Designing a minibinder against an Rrf2 family transcriptional regulator

The target is a bacterial Rrf2 family transcriptional regulator.

Target sequence: MRVSTQFPIAVHILLMVAYFKDIRITSDMVAASAGCNPVIVRNIFPKLKRAGLLSVRTGMGGTSLARPAKEISLWDIYTAVESDETEEMFKIHPNTSARCPVGSNIRGLLLSHLEEGIAALRKSLSKVSLADMKKELSLQPVPPGLIKKLK

Starting binder sequence: SEEEALRAILRRLKRLFRRHGMSEEQQEQIKALMATDIEANGAEAALVELDDMIRDYDARMRARRQ

Folding the sequences together gives this model.
Amino acid sequence: MRVSTQFPIAVHILLMVAYFKDIRITSDMVAASAGCNPVIVRNIFPKLKRAGLLSVRTGMGGTSLARPAKEISLWDIYTAVESDETEEMFKIHPNTSARCPVGSNIRGLLLSHLEEGIAALRKSLSKVSLADMKKELSLQPVPPGLIKKLK
Amino acid sequence: SEEEALRAILRRLKRLFRRHGMSEEQQEQIKALMATDIEANGAEAALVELDDMIRDYDARMRARRQ
Repeated sequence: MRVSTQFPIAVHILLMVAYFKDIRITSDMVAASAGCNPVIVRNIFPKLKRAGLLSVRTGMGGTSLARPAKEISLWDIYTAVESDETEEMFKIHPNTSARCPVGSNIRGLLLSHLEEGIAALRKSLSKVSLADMKKELSLQPVPPGLIKKLK
Repeated sequence: SEEEALRAILRRLKRLFRRHGMSEEQQEQIKALMATDIEANGAEAALVELDDMIRDYDARMRARRQ
């Protein structure tokens, strides 16, 4: 299993859209903030739209949340860009020996514990909404360098 | 030049904030966004993005008044 960067960047995108109300947030703006390649951001936008988390209108409306921030959990964001299937998250080796007690049983033994782990992750991430994260962000100080540049 | 673009950005922001009576909180948010964009992409590129953002914002606010 390789750790994906899509989930953290997806959270970053949605948090920017929620925080900068009524401002069209572009992939370039997100990339500047996240310090990543704009192509990565552009690949995530359609996943968020397909999952019903982001609305991107051509013309006058710009980018906005497709649902209230309090109704978007971190788990919703995770499943928009990542797989929630145990065997896709954990690539269990498929060609084990039926003649070995370990080989014949390892998938069954491991799968139940991996499913419990995923259920715990889902429960934890489902408790945190985008609105919760926006509130936490609003409590943080504004970086001082911004004031000097825009007098 | 970079300096001319920075001054142009400041003029556009002041006009935008006054035109819509933006709160101090929203003004600081937009300034933070612009400063990030300037740092990453330079003031000339940021000015182009700002003009587009202002056009979109003005249109969005006009639609809400109907």

All structures, and all effects of a change on binding, are computed rather than measured.

1. L33F is strongly disfavored by the calculation. Leu33, on the binder's second helix, rests against target Phe20 and Met29. The variant cannot be placed reliably on the target, so its contacts are unknown, but a rigid ring may fit poorly where a branched chain sits well. The starting sequence remains the working design.

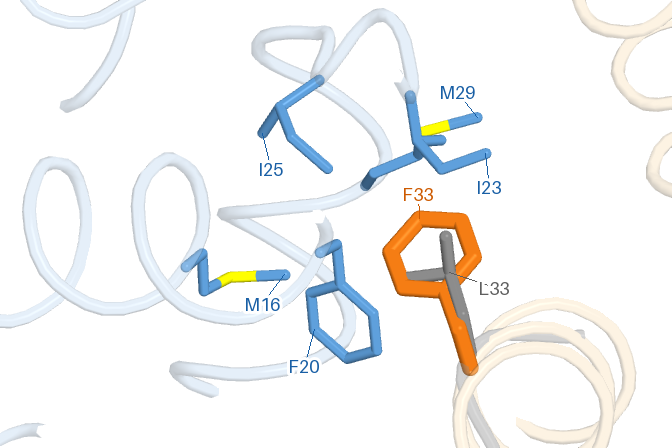
L33F overlaid on the earlier pose, with the old side chain gray, the new one orange, and target residues including Met16, Phe20 and Met29 blue. Throughout, dashed lines are the polar contacts of just the one model drawn; the text follows the consensus of the predictions, so the two can differ.

2. With M61R, predicted affinity falls. Binder Met61, on the third helix, lies against target Asp22. Arginine could in principle pair with that carboxylate, but no dependable model of the complex emerges, leaving the loss unexplained. Methionine stays.

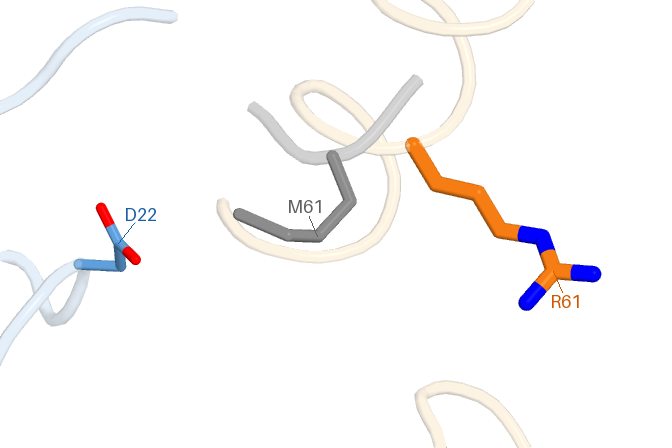
M61R superimposed on the earlier pose, beside target Asp22.

3. A35G+I38W is expected to reduce affinity sharply and is dropped. On the binder's second helix, Ala35 contacts target Leu146, while Ile38 only grazes target Leu150. The variant's binding mode is uncertain. Glycine may loosen the helix, or tryptophan may crowd the interface; this round cannot separate the two.

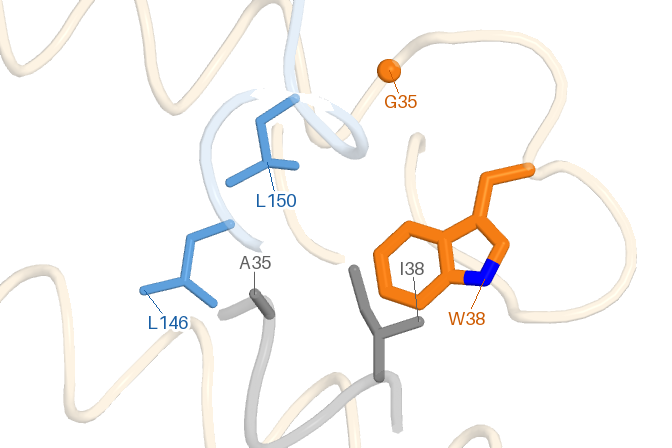
A35G+I38W overlaid on the earlier pose, near target Leu146 and Leu150.

4. Predicted affinity rises with Q26R+E28L, and both second-helix changes enter the working design. Binder Arg26 hydrogen-bonds to the backbone of target Lys21, as glutamine did, and position 28 has no persistent contact before or after. The contacts therefore do not explain the gain, and neither change can be credited alone.

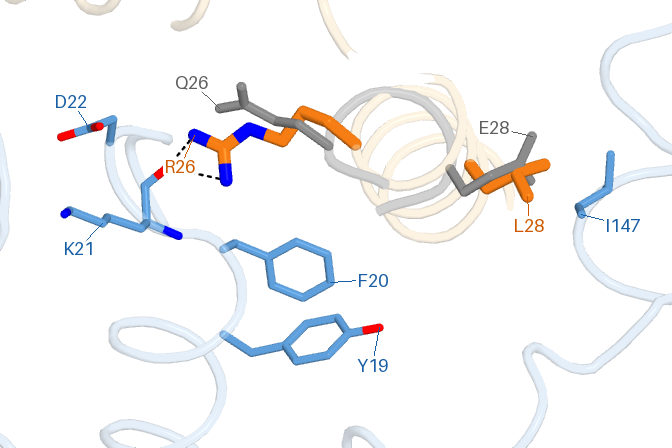
Q26R+E28L, shown with target Tyr19 through Asp22 and Ile147.

5. R26H+Y57K brings a large decrease in predicted affinity and is set aside. In the working design, Arg26 bonds to the backbone of target Lys21, and third-helix Tyr57 covers target Asp22 and Ile23. The variant has no trustworthy pose. Shorter reach at 26 or loss of the aromatic surface at 57 could weaken the hold on this target loop.

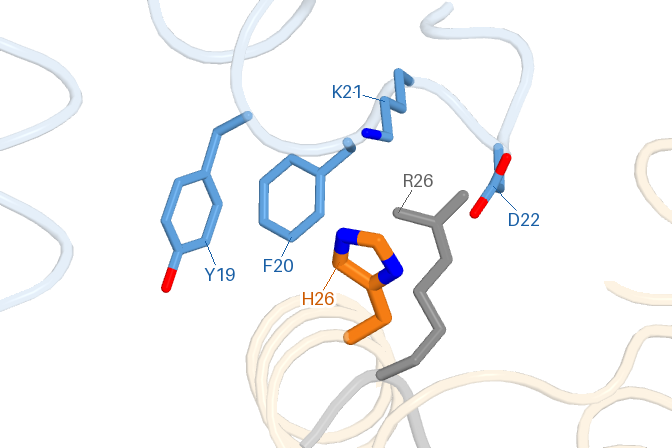
The R26H change, next to target Tyr19, Phe20, Lys21 and Asp22.

6. The calculation strongly disfavors E39D+D56P, so the working design stands. Binder Glu39, on the second helix, forms a salt bridge with target Lys149, and Asp56, on the third, lies against target Arg24. The new contacts cannot be assigned with confidence. Proline probably disrupts its helix, though the shorter aspartate at 39 may also contribute.

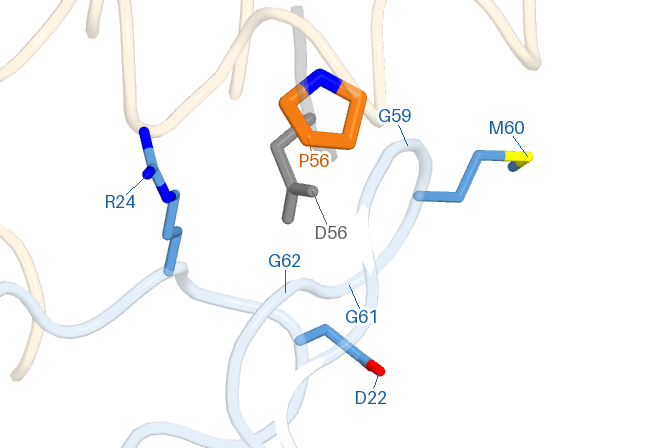
The D56P change, with target Asp22, Arg24 and Gly59 through Gly62.

7. For Q29Y, predicted affinity decreases, and glutamine is retained. Binder Gln29, on the second helix, sits against target Tyr19 and Phe20. Tyrosine keeps both contacts and adds a hydrogen bond to target Tyr19, so the contacts offer no reason for the loss. An extra hydrogen bond need not improve a design.

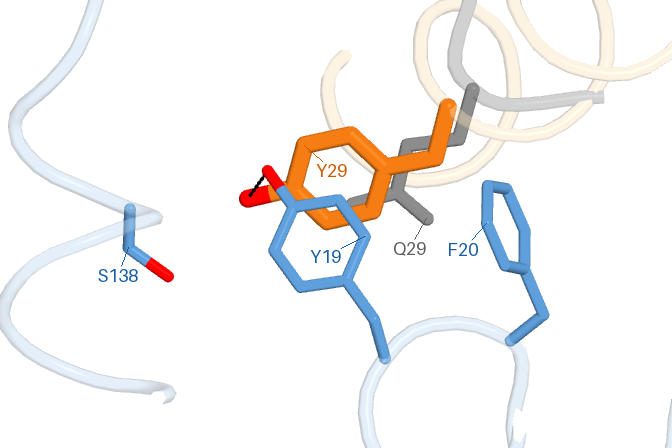
Q29Y, alongside target Tyr19, Phe20 and Ser138.

8. I30F+M53E is disfavored by the calculation and discarded. Binder Ile30 and Met53, from the second and third helices, both meet target Ile23. No reliable pose is found for the variant. Placing a charge against this nonpolar side chain may be costly, as may the added bulk at 30.

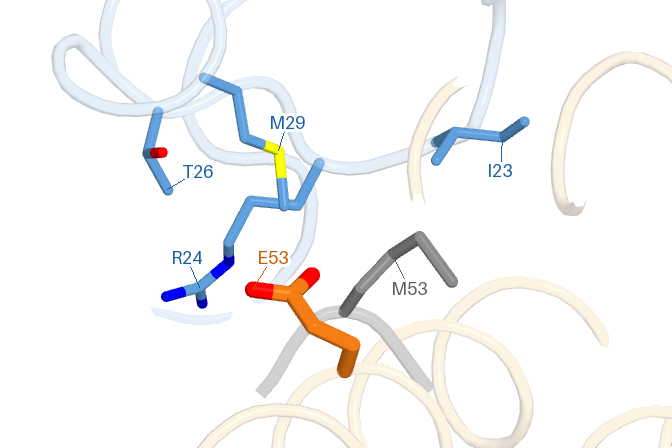
The M53E change, among target Ile23, Arg24, Thr26 and Met29.

9. M34F is expected to enhance affinity and joins the working design. Binder Met34, on the second helix, makes no lasting contact, whereas phenylalanine reaches target Met29. Aromatic rings associate well with methionine, and this added nonpolar contact plausibly accounts for the gain.

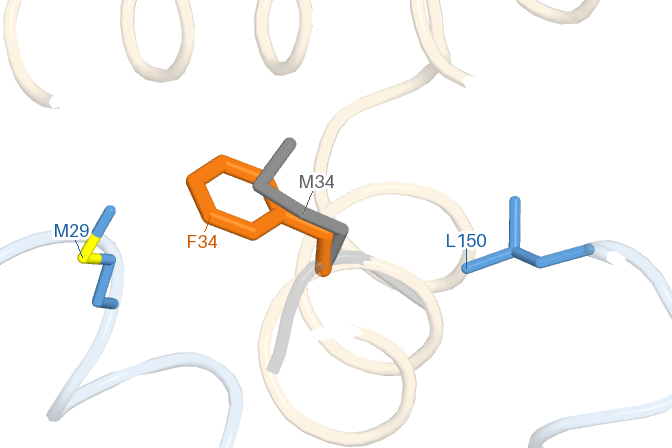
M34F, with target Met29 and Leu150.

10. K14E leaves predicted affinity about the same and is not adopted. Neither side chain at this first-helix position engages the target consistently, which probably explains why reversing the charge is tolerated. Elsewhere, binder Leu33 trades target Met29 for Ile25, and binder Ala35 loses a contact with target Leu150.

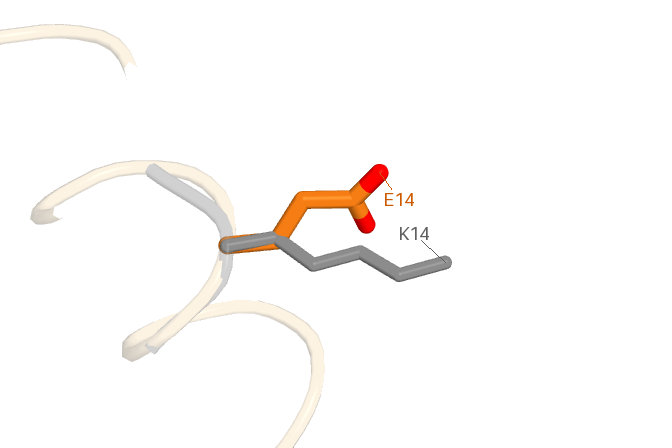
K14E, with no target residue near enough to draw.

11. Predicted affinity falls with L10W+R26Y, and neither change is kept. On the binder's first helix, Trp10 preserves leucine's contact with target Leu150 and adds target Lys151. Binder Tyr26 still bonds to the backbone of target Lys21. Binder Ala35 separates from target Leu150, hinting that extra bulk shifts the fit, but the cause is unclear.

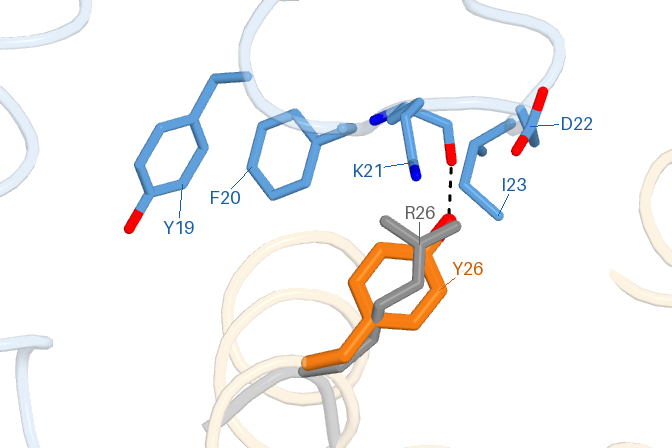
The R26Y change, beside target Tyr19 through Ile23.

12. L10Q+D37M is strongly favored by the calculation and becomes the working design. Binder Gln10 stays against target Leu150 and adds a hydrogen bond to the backbone of target Lys149. On the binder's second helix, Asp37 only brushed target Asp28, Met29 and Ala32; Met37 settles onto the first two, replacing a possibly repulsive charge with nonpolar surface. Binder Ile38 now engages target Leu150, while binder Phe34 slips away from target Met29. Either change, or both, could drive the gain.

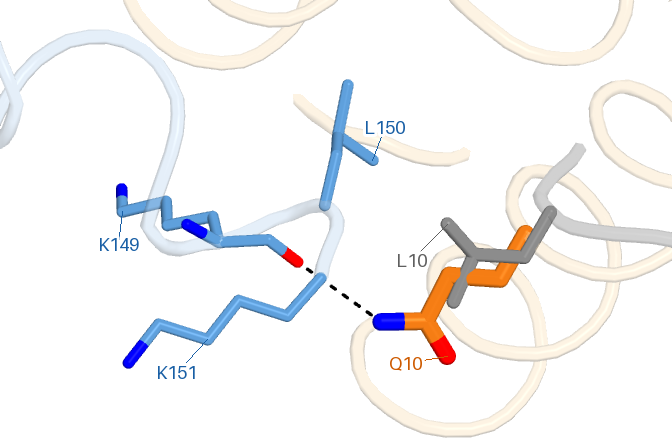
The L10Q change, near target Lys149, Leu150 and Lys151.

13. With M53E+Y57V, predicted affinity falls steeply, and the pair is rejected. Binder Glu53 keeps methionine's contacts with target Ile23 and Met29 and bonds to the backbone of target Arg24, but probably pays for putting charge in nonpolar surroundings, as may happen in round 8. Binder Val57 loses target Ile23 and scarcely reaches Asp22. Binder Met61 and Arg64 also release target Asp22. Binder Arg26 swaps its backbone bond for a salt bridge to that aspartate, and binder Leu28 meets target Ile147, apparently without compensating.

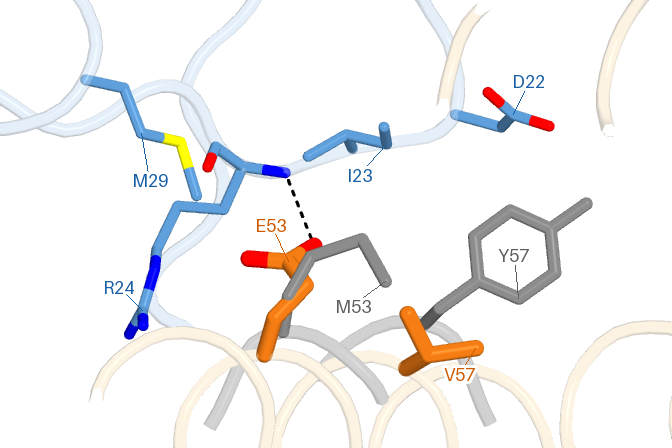
M53E+Y57V, with target Asp22, Ile23, Arg24 and Met29.

14. L33F, now made on the current working design, is again expected to reduce affinity greatly. This time the ring is modelled against target Met16 as well as Phe20 and Met29. However, binder Thr36 loses target Ala32, and binder Met37 loses target Asp28. The larger side chain may pry the next helical turn away, consistent with round 1. Leucine stays.

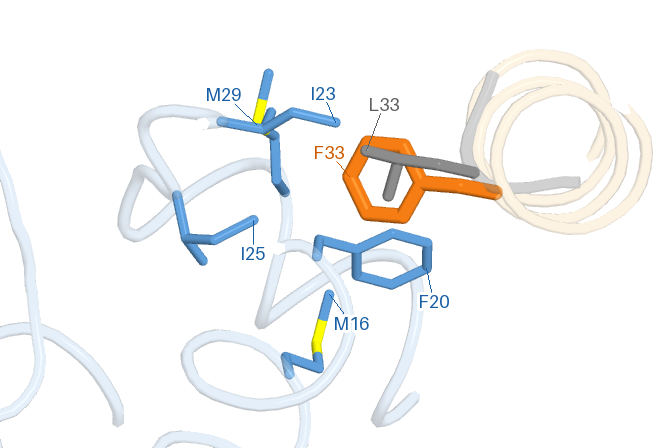
L33F, amid target Met16, Phe20, Ile23, Ile25 and Met29.

15. Predicted affinity is essentially unchanged by K31L, which is not carried forward. Binder Lys31, on the second helix, skims target Leu150 and Lys151, while leucine makes fuller contact with target Ile147 and Leu150. Binder Arg26 gains packing against target Lys21, but binder Asp56 loses its salt bridge to target Arg24. These effects may cancel.

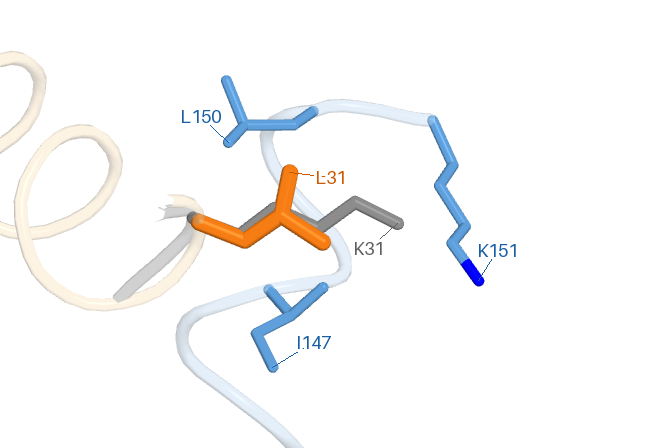
K31L, next to target Ile147, Leu150 and Lys151.

16. The calculation is roughly neutral on F34W+R64K, and the working design is unaltered. Binder Trp34 leans on target Met29, which phenylalanine now hardly reaches. On the binder's third helix, Lys64 preserves arginine's salt bridge to target Asp22 but approaches the like charge of target Lys21. Binder Gln10 also loses its packing with target Leu150, so gains and losses may balance.

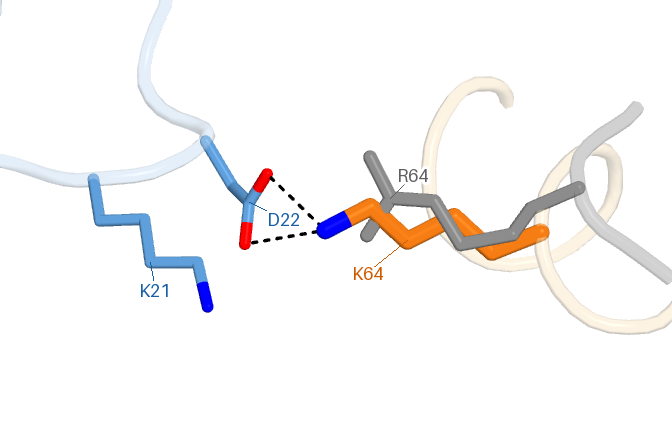
The R64K change, beside target Lys21 and Asp22.

The best design overall comes from round 12 and carries L10Q+Q26R+E28L+M34F+D37M. Its predicted affinity is far above that of the start, and its interface is modelled with confidence.

Final sequence: SEEEALRAIQRRLKRLFRRHGMSEERQLQIKALFATMIEANGAEAALVELDDMIRDYDARMRARRQ

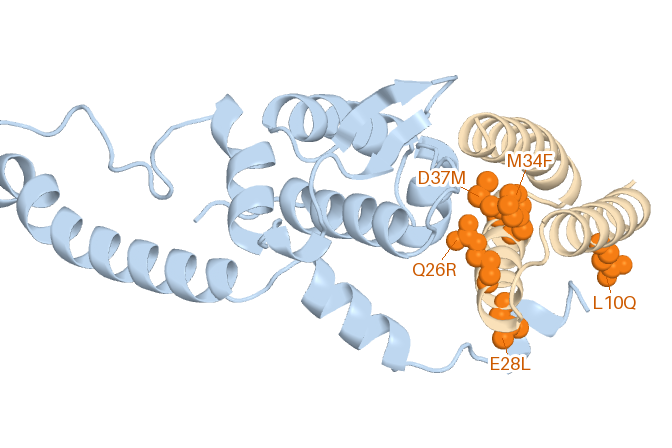
The final complex, with the target pale blue, the binder pale orange, and side chains that differ from the start as orange spheres.

The predictions favor a binder that covers target Phe20, Ile23 and Met29 with aliphatic side chains: leucine at binder position 33 and methionine at 37 and 53. Nearby, they prefer binder Gln29 to tyrosine and an aromatic residue at 34, although that ring's contact fades in the final design. Near target Leu146 through Leu150, the favored binder offers Ala35, Ile38 and Gln10, whose amide can bond to exposed backbone. Gln10 and Met37 are supported only as a pair, as are binder Arg26 and Leu28.

Along the target loop from Lys21 to Arg24, the favored arrangement combines a backbone hydrogen bond from binder Arg26, packing from Tyr57 and Met61, and complementary charges from Asp56 and a basic residue at 64. The predictions argue against phenylalanine at 33 and arginine at 61. Less directly, since the changes came in pairs, they also disfavor glutamate at 53, loss of the ring at 57, and glycine at 35 or proline at 56 within the contacting helices. Added contacts are best weighed against the ones they displace.